# Mutating an antibody Fv against a Bacteroides DUF4248 domain-containing protein

Target sequence: MITTTEEPAFLIRSYGKGELAALYLPHLHPRSALASFNDWIGRFPGLGTALQQAGLAANARRYTPAQVKLIVGALGEP

Starting Fv, numbered sequentially along each chain: VH: QVQLQQSGPELVRPGASVKMSCKASGYSSDSGFDHWVKQRPGQALEWIGMINSLFGTTTLNQKFRGKATLNVDKSSNTAYMQLSSLTSEDSAVYYCARVEYGRTYWGQGTTLTVSS VL: DIQMTQSPASLSASVGETVTITCRASENANGNLTWYQQKQGKSPQLLVYNTDNLGEGVPSRFSGSGSGTQFSLKINSLQPEDFGGYFCQHADDSSVTFGGGTKLEVK

The two are predicted to dock like this:
Amino acid sequence: MITTTEEPAFLIRSYGKGELAALYLPHLHPRSALASFNDWIGRFPGLGTALQQAGLAANARRYTPAQVKLIVGALGEP
Amino acid sequence: QVQLQQSGPELVRPGASVKMSCKASGYSSDSGFDHWVKQRPGQALEWIGMINSLFGTTTLNQKFRGKATLNVDKSSNTAYMQLSSLTSEDSAVYYCARVEYGRTYWGQGTTLTVSS
Amino acid sequence: DIQMTQSPASLSASVGETVTITCRASENANGNLTWYQQKQGKSPQLLVYNTDNLGEGVPSRFSGSGSGTQFSLKINSLQPEDFGGYFCQHADDSSVTFGGGTKLEVK
């Protein structure tokens, strides 16, 4: 018996930084995906500053739902 | 698809202030980034700054600090730019550009003429 | 802030010719280089993003290339609608910088 499972749409929720990076860059190794994703965010005008104002600490390991909404609003859904 | 409609042309005297608007319509996000750009006749574009609609986070080109003030009204999905202490150097076409979901949309431009 | 130096400032060419416009960055631009077309009195229209990716609906006669500090826009087999203004853009978190522009005129 073959069961098909539909993938859910991208949900705005809290994500680990590595978790979200892997959704955007699924063909890279996890370490490379995180590094590239951090670089992509840092090069987008105003996004890094908006994330900091939304409470993203320099050593944070996760994004809050509001921070994810900022990222998706800038970059599009993964 | 997002469409941007900018406010109409302005003719003002030196020393005055002016406020321009940029209204987004269509399927627009409440977390977009609104940019403002200046272009004098026959010259290159010059970035003024941007404001994020979700938190109102503003980044300005250092050259325009004290000259330009950016605001957003989420309820009307409208970005605003105020220019103060106008001089003839401020005469230009001003564009807004909205970046959302990886796409950039441009307004039609607002012509500002500062004349004594 | 990174500075963008665009050349040539003006260029005359005939329909069917191939032209190249360049932008040089004062620092490594990390491939974050965009090309726009702007007709007189009109808002900019995207041609190329991230150095070499064509915008939606942009004809394949346009191509971008480059890395580091040196970038080019190439237009193969010019069409009448290609005459007008062109400029590059670089951006990072704190700034957006435009090249000085190139006016492409019919010879």

All structures and binding changes described here came from computation, not experiment.

## Design 1

Light-chain N32->D + D92->F was predicted to yield a looser binder than the starting Fv, which remained the reference. Light-chain N32 had rested against target R43, while D92 only grazed target residues 42–45. The mutant could not be placed reliably, leaving the cause unclear.

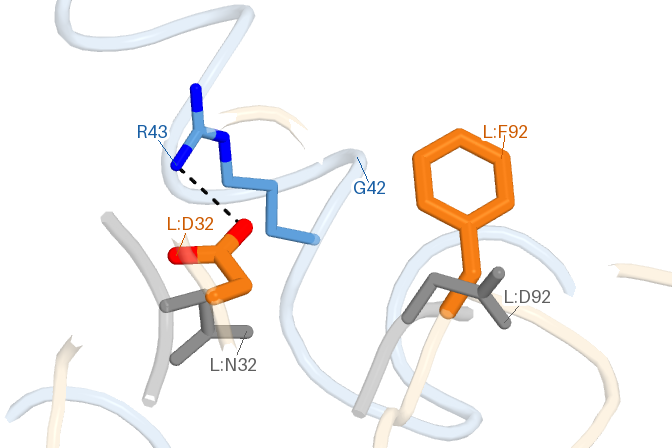
Light-chain N32->D + D92->F near target G42 and R43, with old side chains gray, new ones orange and target residues blue. Dashes in these pictures mark polar contacts in a single prediction; the text goes by what most predictions agree on, which may be fewer bonds.

## Design 2

With heavy-chain F55->R + E100->V in place, the binder appeared in the models to underperform the reference greatly. Heavy-chain F55 had covered target A54 and L70, whereas E100 was peripheral. No dependable complex emerged, though charged arginine may have suited that nonpolar patch poorly.

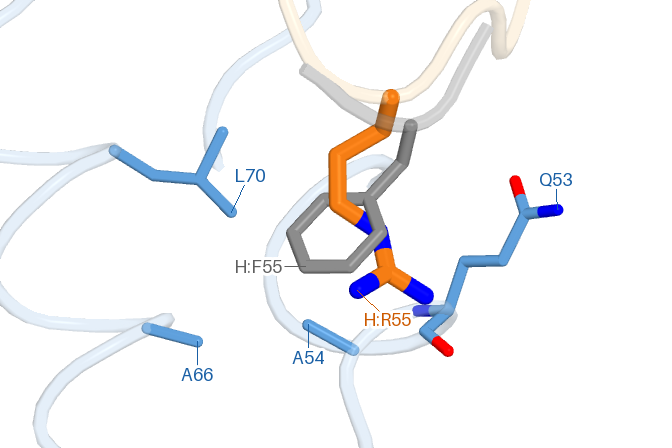
Heavy-chain F55->R, overlaid on the reference pose, near target A54, A66 and L70.

## Design 3

The predicted binding verdict on heavy-chain T57->F was an improvement, making this the reference. Threonine had contacted target T49, A50 and Q53, hydrogen-bonding to Q53. Phenylalanine gave up that bond and lay along target A50, Q53 and A54, while heavy-chain F33 also reached target A50. Covering the small alanines of this helix with a broad ring probably outweighed the lost bond.

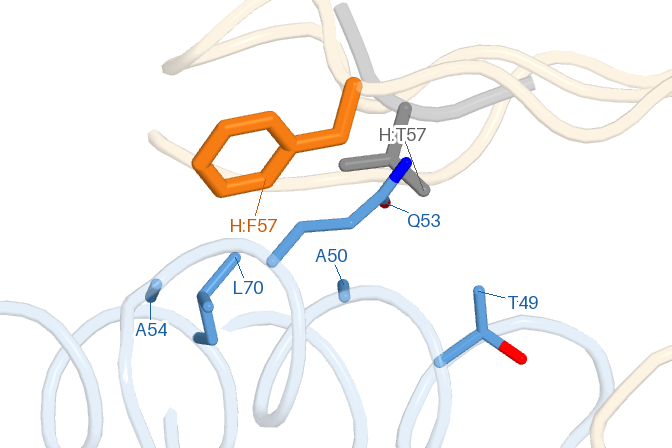
Heavy-chain T57->F beside target A50, Q53 and A54.

## Design 4

Predicted affinity for heavy-chain F33->L + F57->V was severely compromised. Heavy-chain F33 had nestled among target F44, G46, L47 and A50, adjoining the patch under heavy-chain F57. The mutant's position was uncertain, but smaller aliphatic groups plausibly covered too little of this surface.

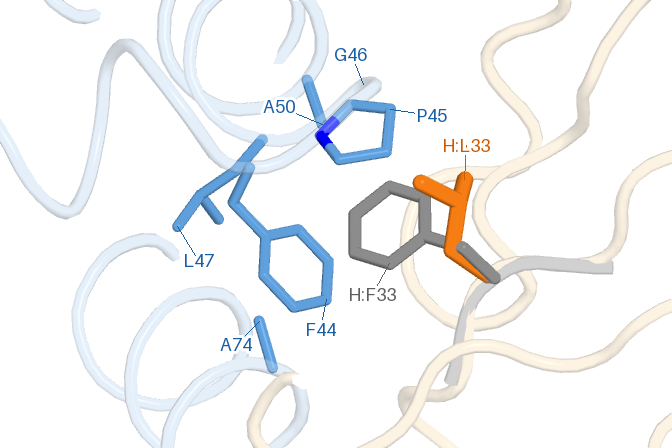
Heavy-chain F33->L, overlaid on the reference pose, among target F44, G46, L47 and A50.

## Design 5

Heavy-chain V99->T + light-chain N30->K yielded a tighter predicted binder and became the reference. Threonine, similar in shape to valine, kept the contact with target F44. Lysine retained a backbone hydrogen bond to target R43 but lost asparagine's bond to target D39, while light-chain D93 gained a backbone bond to target T49. These small shifts did not clearly explain the gain.

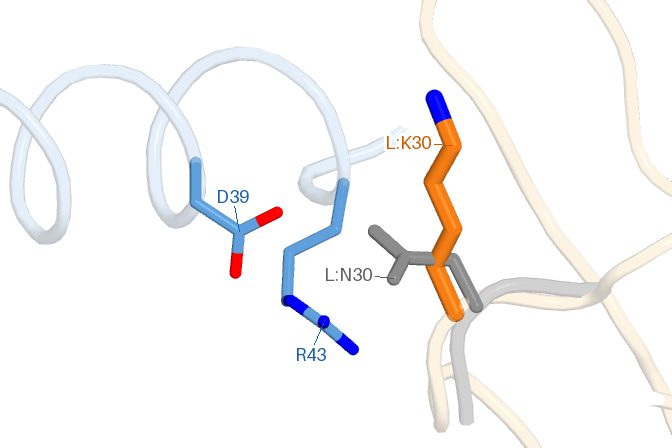
Light-chain N30->K near target D39 and R43.

## Design 6

With heavy-chain F57->V + T58->A + light-chain D92->A, the binder was predicted to fall far short of the reference. Valine touched only target Q53, abandoning A50 and A54. Heavy-chain residue 58 lost its backbone hydrogen bond to target Q53, and light-chain residue 92 stayed marginal. Uncovering the helix was a likely cost, which a salt bridge gained between heavy-chain D30 and target K69 did not offset.

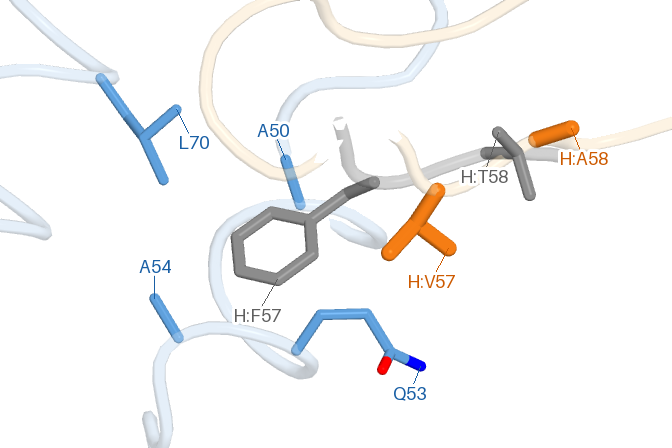
Heavy-chain F57->V + T58->A beside target A50, Q53 and A54.

## Design 7

For heavy-chain D30->E + Y101->N + light-chain D92->S, computed binding improved, and all three mutations were carried forward. Glutamate formed a salt bridge with target K69, where the shorter aspartate had made no stable contact in the reference. Heavy-chain N101 kept the backbone hydrogen bonds to target G73 and A74, which needed no ring, and light-chain S92 remained peripheral. The salt bridge may have helped, but its effect was not isolated.

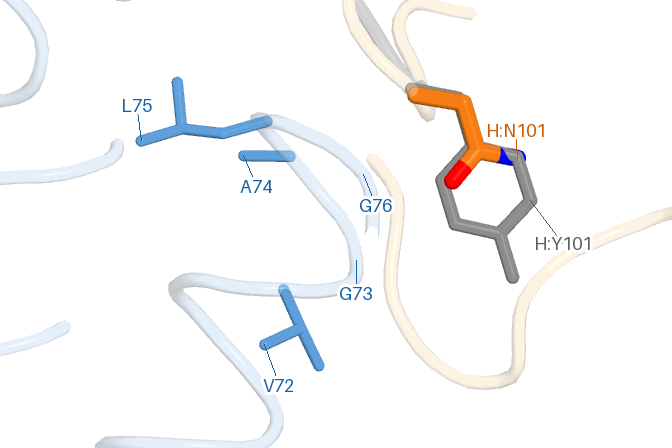
Heavy-chain Y101->N beside target G73, A74 and G76.

## Design 8

Expected affinity for heavy-chain F33->A + light-chain D93->S dropped sharply. Light-chain D93 had hydrogen-bonded to the backbone of target G46 through T49, apparently capping the start of a helix, where exposed amides favor a carboxylate. With both this group and the heavy-chain F33 ring removed, the Fv adopted a different pose, and the new residues merely brushed the region around target H27.

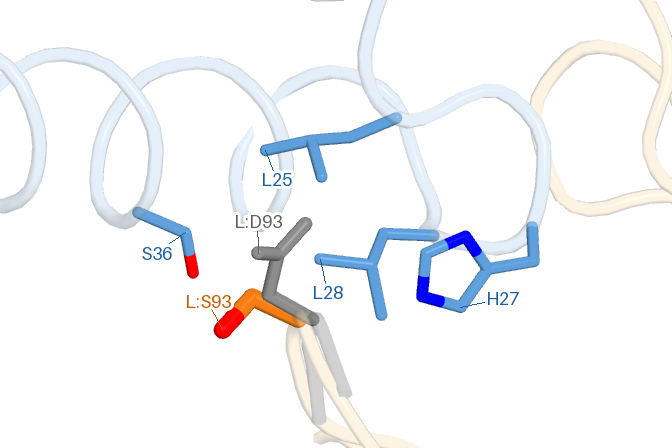
Light-chain D93->S near target L25, H27, L28 and S36, with the reference overlaid on this design's pose.

## Design 9

Heavy-chain F57->L + N101->S + light-chain N32->L gave a looser predicted binder than the reference. Heavy-chain L57 met target T49 and Q53 but missed both alanines. Heavy-chain S101 kept its backbone bonds but left target G76, and light-chain L32 lost asparagine's hydrogen bond to the target R43 backbone. Any of these losses could have contributed.

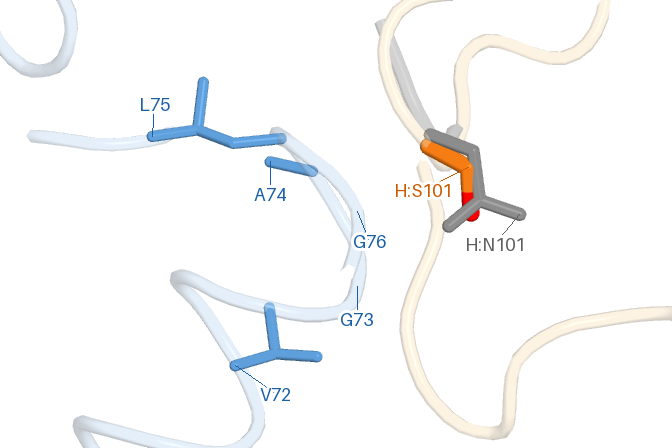
Heavy-chain N101->S beside target G73, A74 and G76.

## Design 10

With heavy-chain F33->G alone, the binder was predicted to trail the reference badly. Glycine removed the ring that had contacted target F44, G46, L47 and A50, and no reliable pose was found. This single mutation marked heavy-chain F33 as a likely hydrophobic anchor, although added loop flexibility may also have mattered.

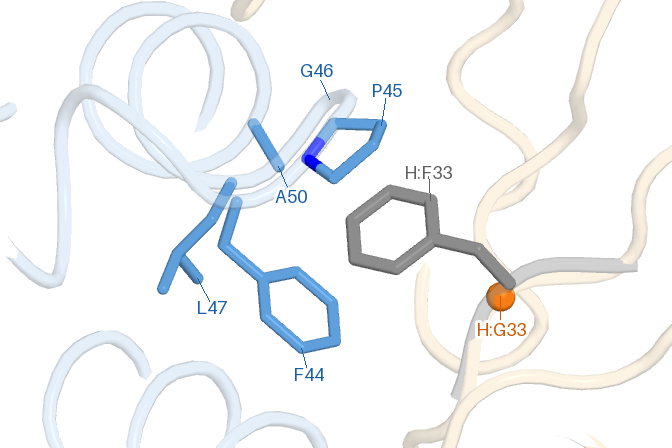
Heavy-chain F33->G beside target F44, G46, L47 and A50.

## Design 11

The computed verdict on heavy-chain S31->D + light-chain N32->Y was much worse binding. Heavy-chain residue 31 stayed marginal. Tyrosine exchanged asparagine's hydrogen bond to the target R43 backbone for one to target D39, while heavy-chain F33 slipped off target G46 and A50. The mutations may have disturbed the central packing.

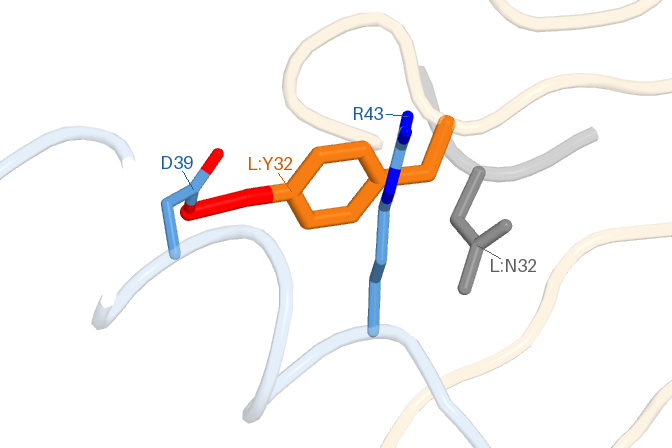
Light-chain N32->Y near target D39 and R43.

## Design 12

Predicted affinity for heavy-chain F33->Y + L54->S + E100->R was greatly reduced. These mutations added a hydroxyl to the anchoring ring, shortened a side chain lying against target K69 and reversed a peripheral charge. Without a trustworthy complex, their effects could not be separated.

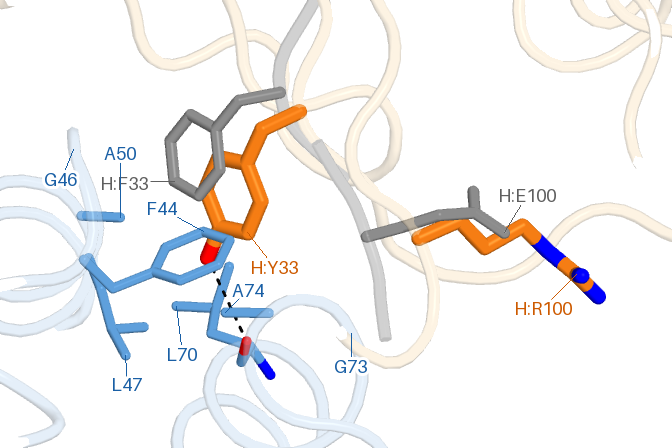
Heavy-chain F33->Y + E100->R near target F44, L47, G73 and A74.

## Design 13

Heavy-chain S29->D + M50->F + F57->Y was expected to bind more loosely than the reference. Tyrosine preserved phenylalanine's contacts and heavy-chain D29 stayed peripheral, but heavy-chain F50 traded target P45 for T49. Light-chain D93 lost its bonds to the backbone of target L47, G48 and T49, though it gained others. The rigid ring at heavy-chain position 50 may have upset the helix cap.

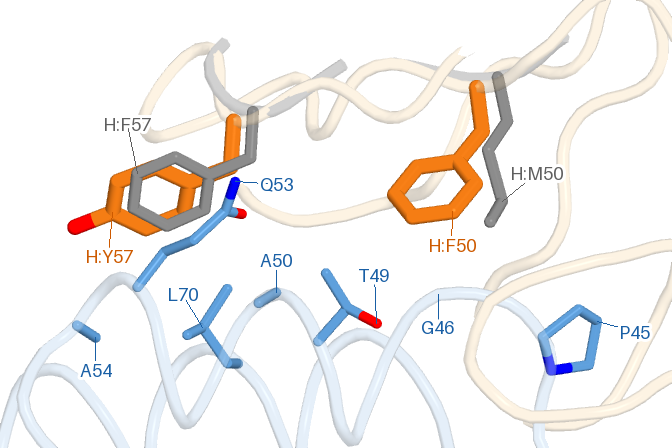
Heavy-chain M50->F + F57->Y near target P45, G46, T49, A50 and Q53.

## Design 14

With heavy-chain S53->T + light-chain A29->I + G31->D, the binder was predicted to outbind the reference, and replaced it. The first two positions made no persistent target contact before or after. Aspartate formed a salt bridge with target R43, which glycine had only skimmed, although light-chain K30 and N32 lost their hydrogen bonds to that arginine. Charge pairing was the likeliest benefit, but it was not tested alone.

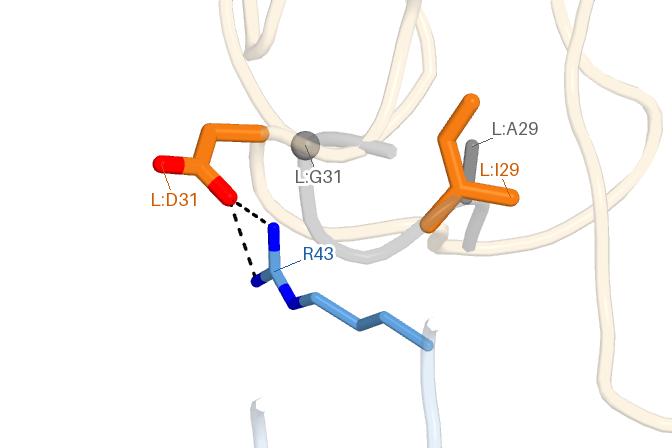
Light-chain A29->I + G31->D near target R43.

## Design 15

Modelled binding for heavy-chain F33->Y + L54->D + light-chain V96->I worsened greatly. Tyrosine left target G46, L47 and A50 and hydrogen-bonded to the target L70 backbone, perhaps because its hydroxyl needed a partner. Heavy-chain D54 formed a salt bridge with target K69, but heavy-chain E30 lost its own, so one pairing merely replaced another. Light-chain I96 still contacted target P45.

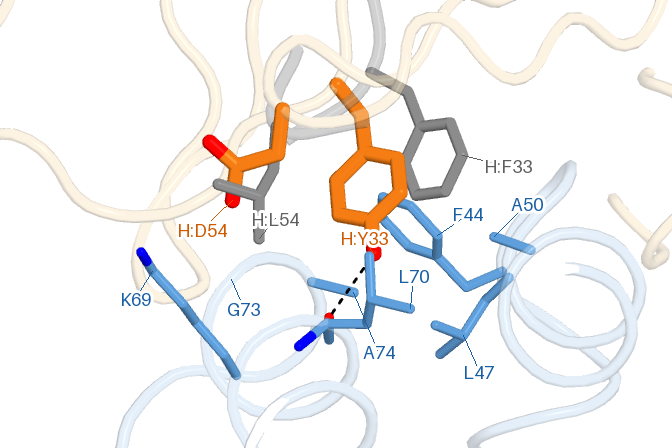
Heavy-chain F33->Y + L54->D near target F44, K69 and L70.

## Design 16

Predicted affinity for heavy-chain F55->G + E100->K + light-chain D93->L fell steeply. Glycine removed the ring covering target A66 and L70, lysine reversed a peripheral charge, and leucine could not accept the helix-capping hydrogen bonds. The mutant had no credible pose, so the loss could not be apportioned.

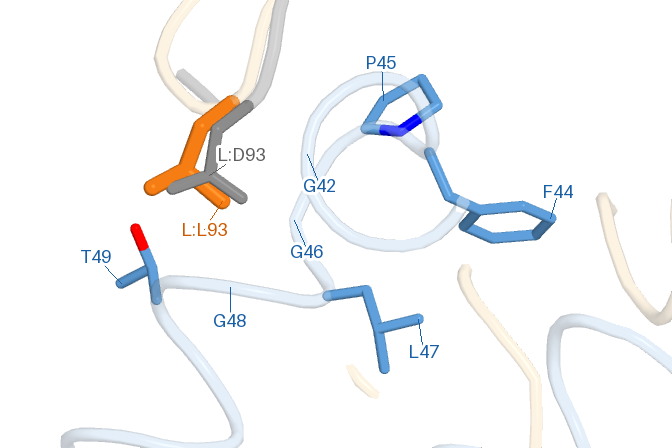
Light-chain D93->L, overlaid on the reference pose, beside target G46, L47, G48 and T49.

## What the predictions favored

Design 14 was the best overall, with a confidently modelled interface and far stronger predicted binding than the starting Fv. It carried heavy-chain D30->E + S53->T + T57->F + V99->T + Y101->N and light-chain A29->I + N30->K + G31->D + D92->S.

Final sequence: VH: QVQLQQSGPELVRPGASVKMSCKASGYSSESGFDHWVKQRPGQALEWIGMINTLFGFTTLNQKFRGKATLNVDKSSNTAYMQLSSLTSEDSAVYYCARTENGRTYWGQGTTLTVSS VL: DIQMTQSPASLSASVGETVTITCRASENIKDNLTWYQQKQGKSPQLLVYNTDNLGEGVPSRFSGSGSGTQFSLKINSLQPEDFGGYFCQHASDSSVTFGGGTKLEVK

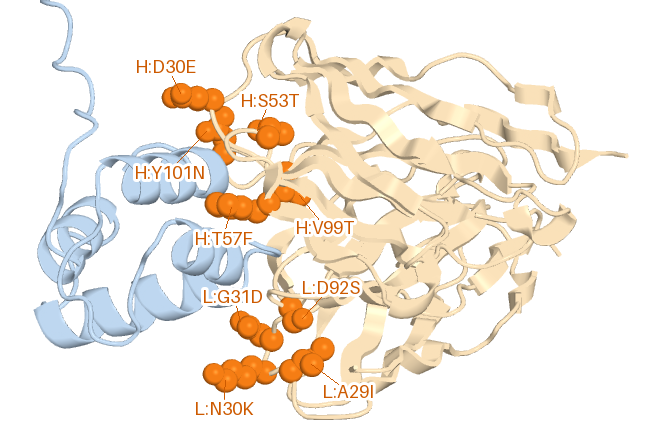
The final complex, with the target pale blue, the binder pale orange and side chains differing from the start as orange spheres.

The predictions favored phenylalanine at heavy-chain 33, against target F44, G46, L47 and A50, and at heavy-chain 57, along target A50, Q53 and A54. Single mutations supported both choices. Evidence from combined mutations also favored keeping heavy-chain F55 over target L70, flexible heavy-chain M50 against target P45 and G46, and light-chain D93 at the start of the target helix.

Around this core, the best design placed acidic heavy-chain E30 and light-chain D31 opposite target K69 and R43. Heavy-chain residues 101 and 102 bound the backbone of target G73 and A74, with asparagine sufficing at 101.

The changes to avoid were shrinking any of the three phenylalanines, adding a hydroxyl at heavy-chain 33 and removing the carboxylate at light-chain 93. Replacing light-chain N32 or heavy-chain E100 also always accompanied weaker predicted binding, though neither was tested alone.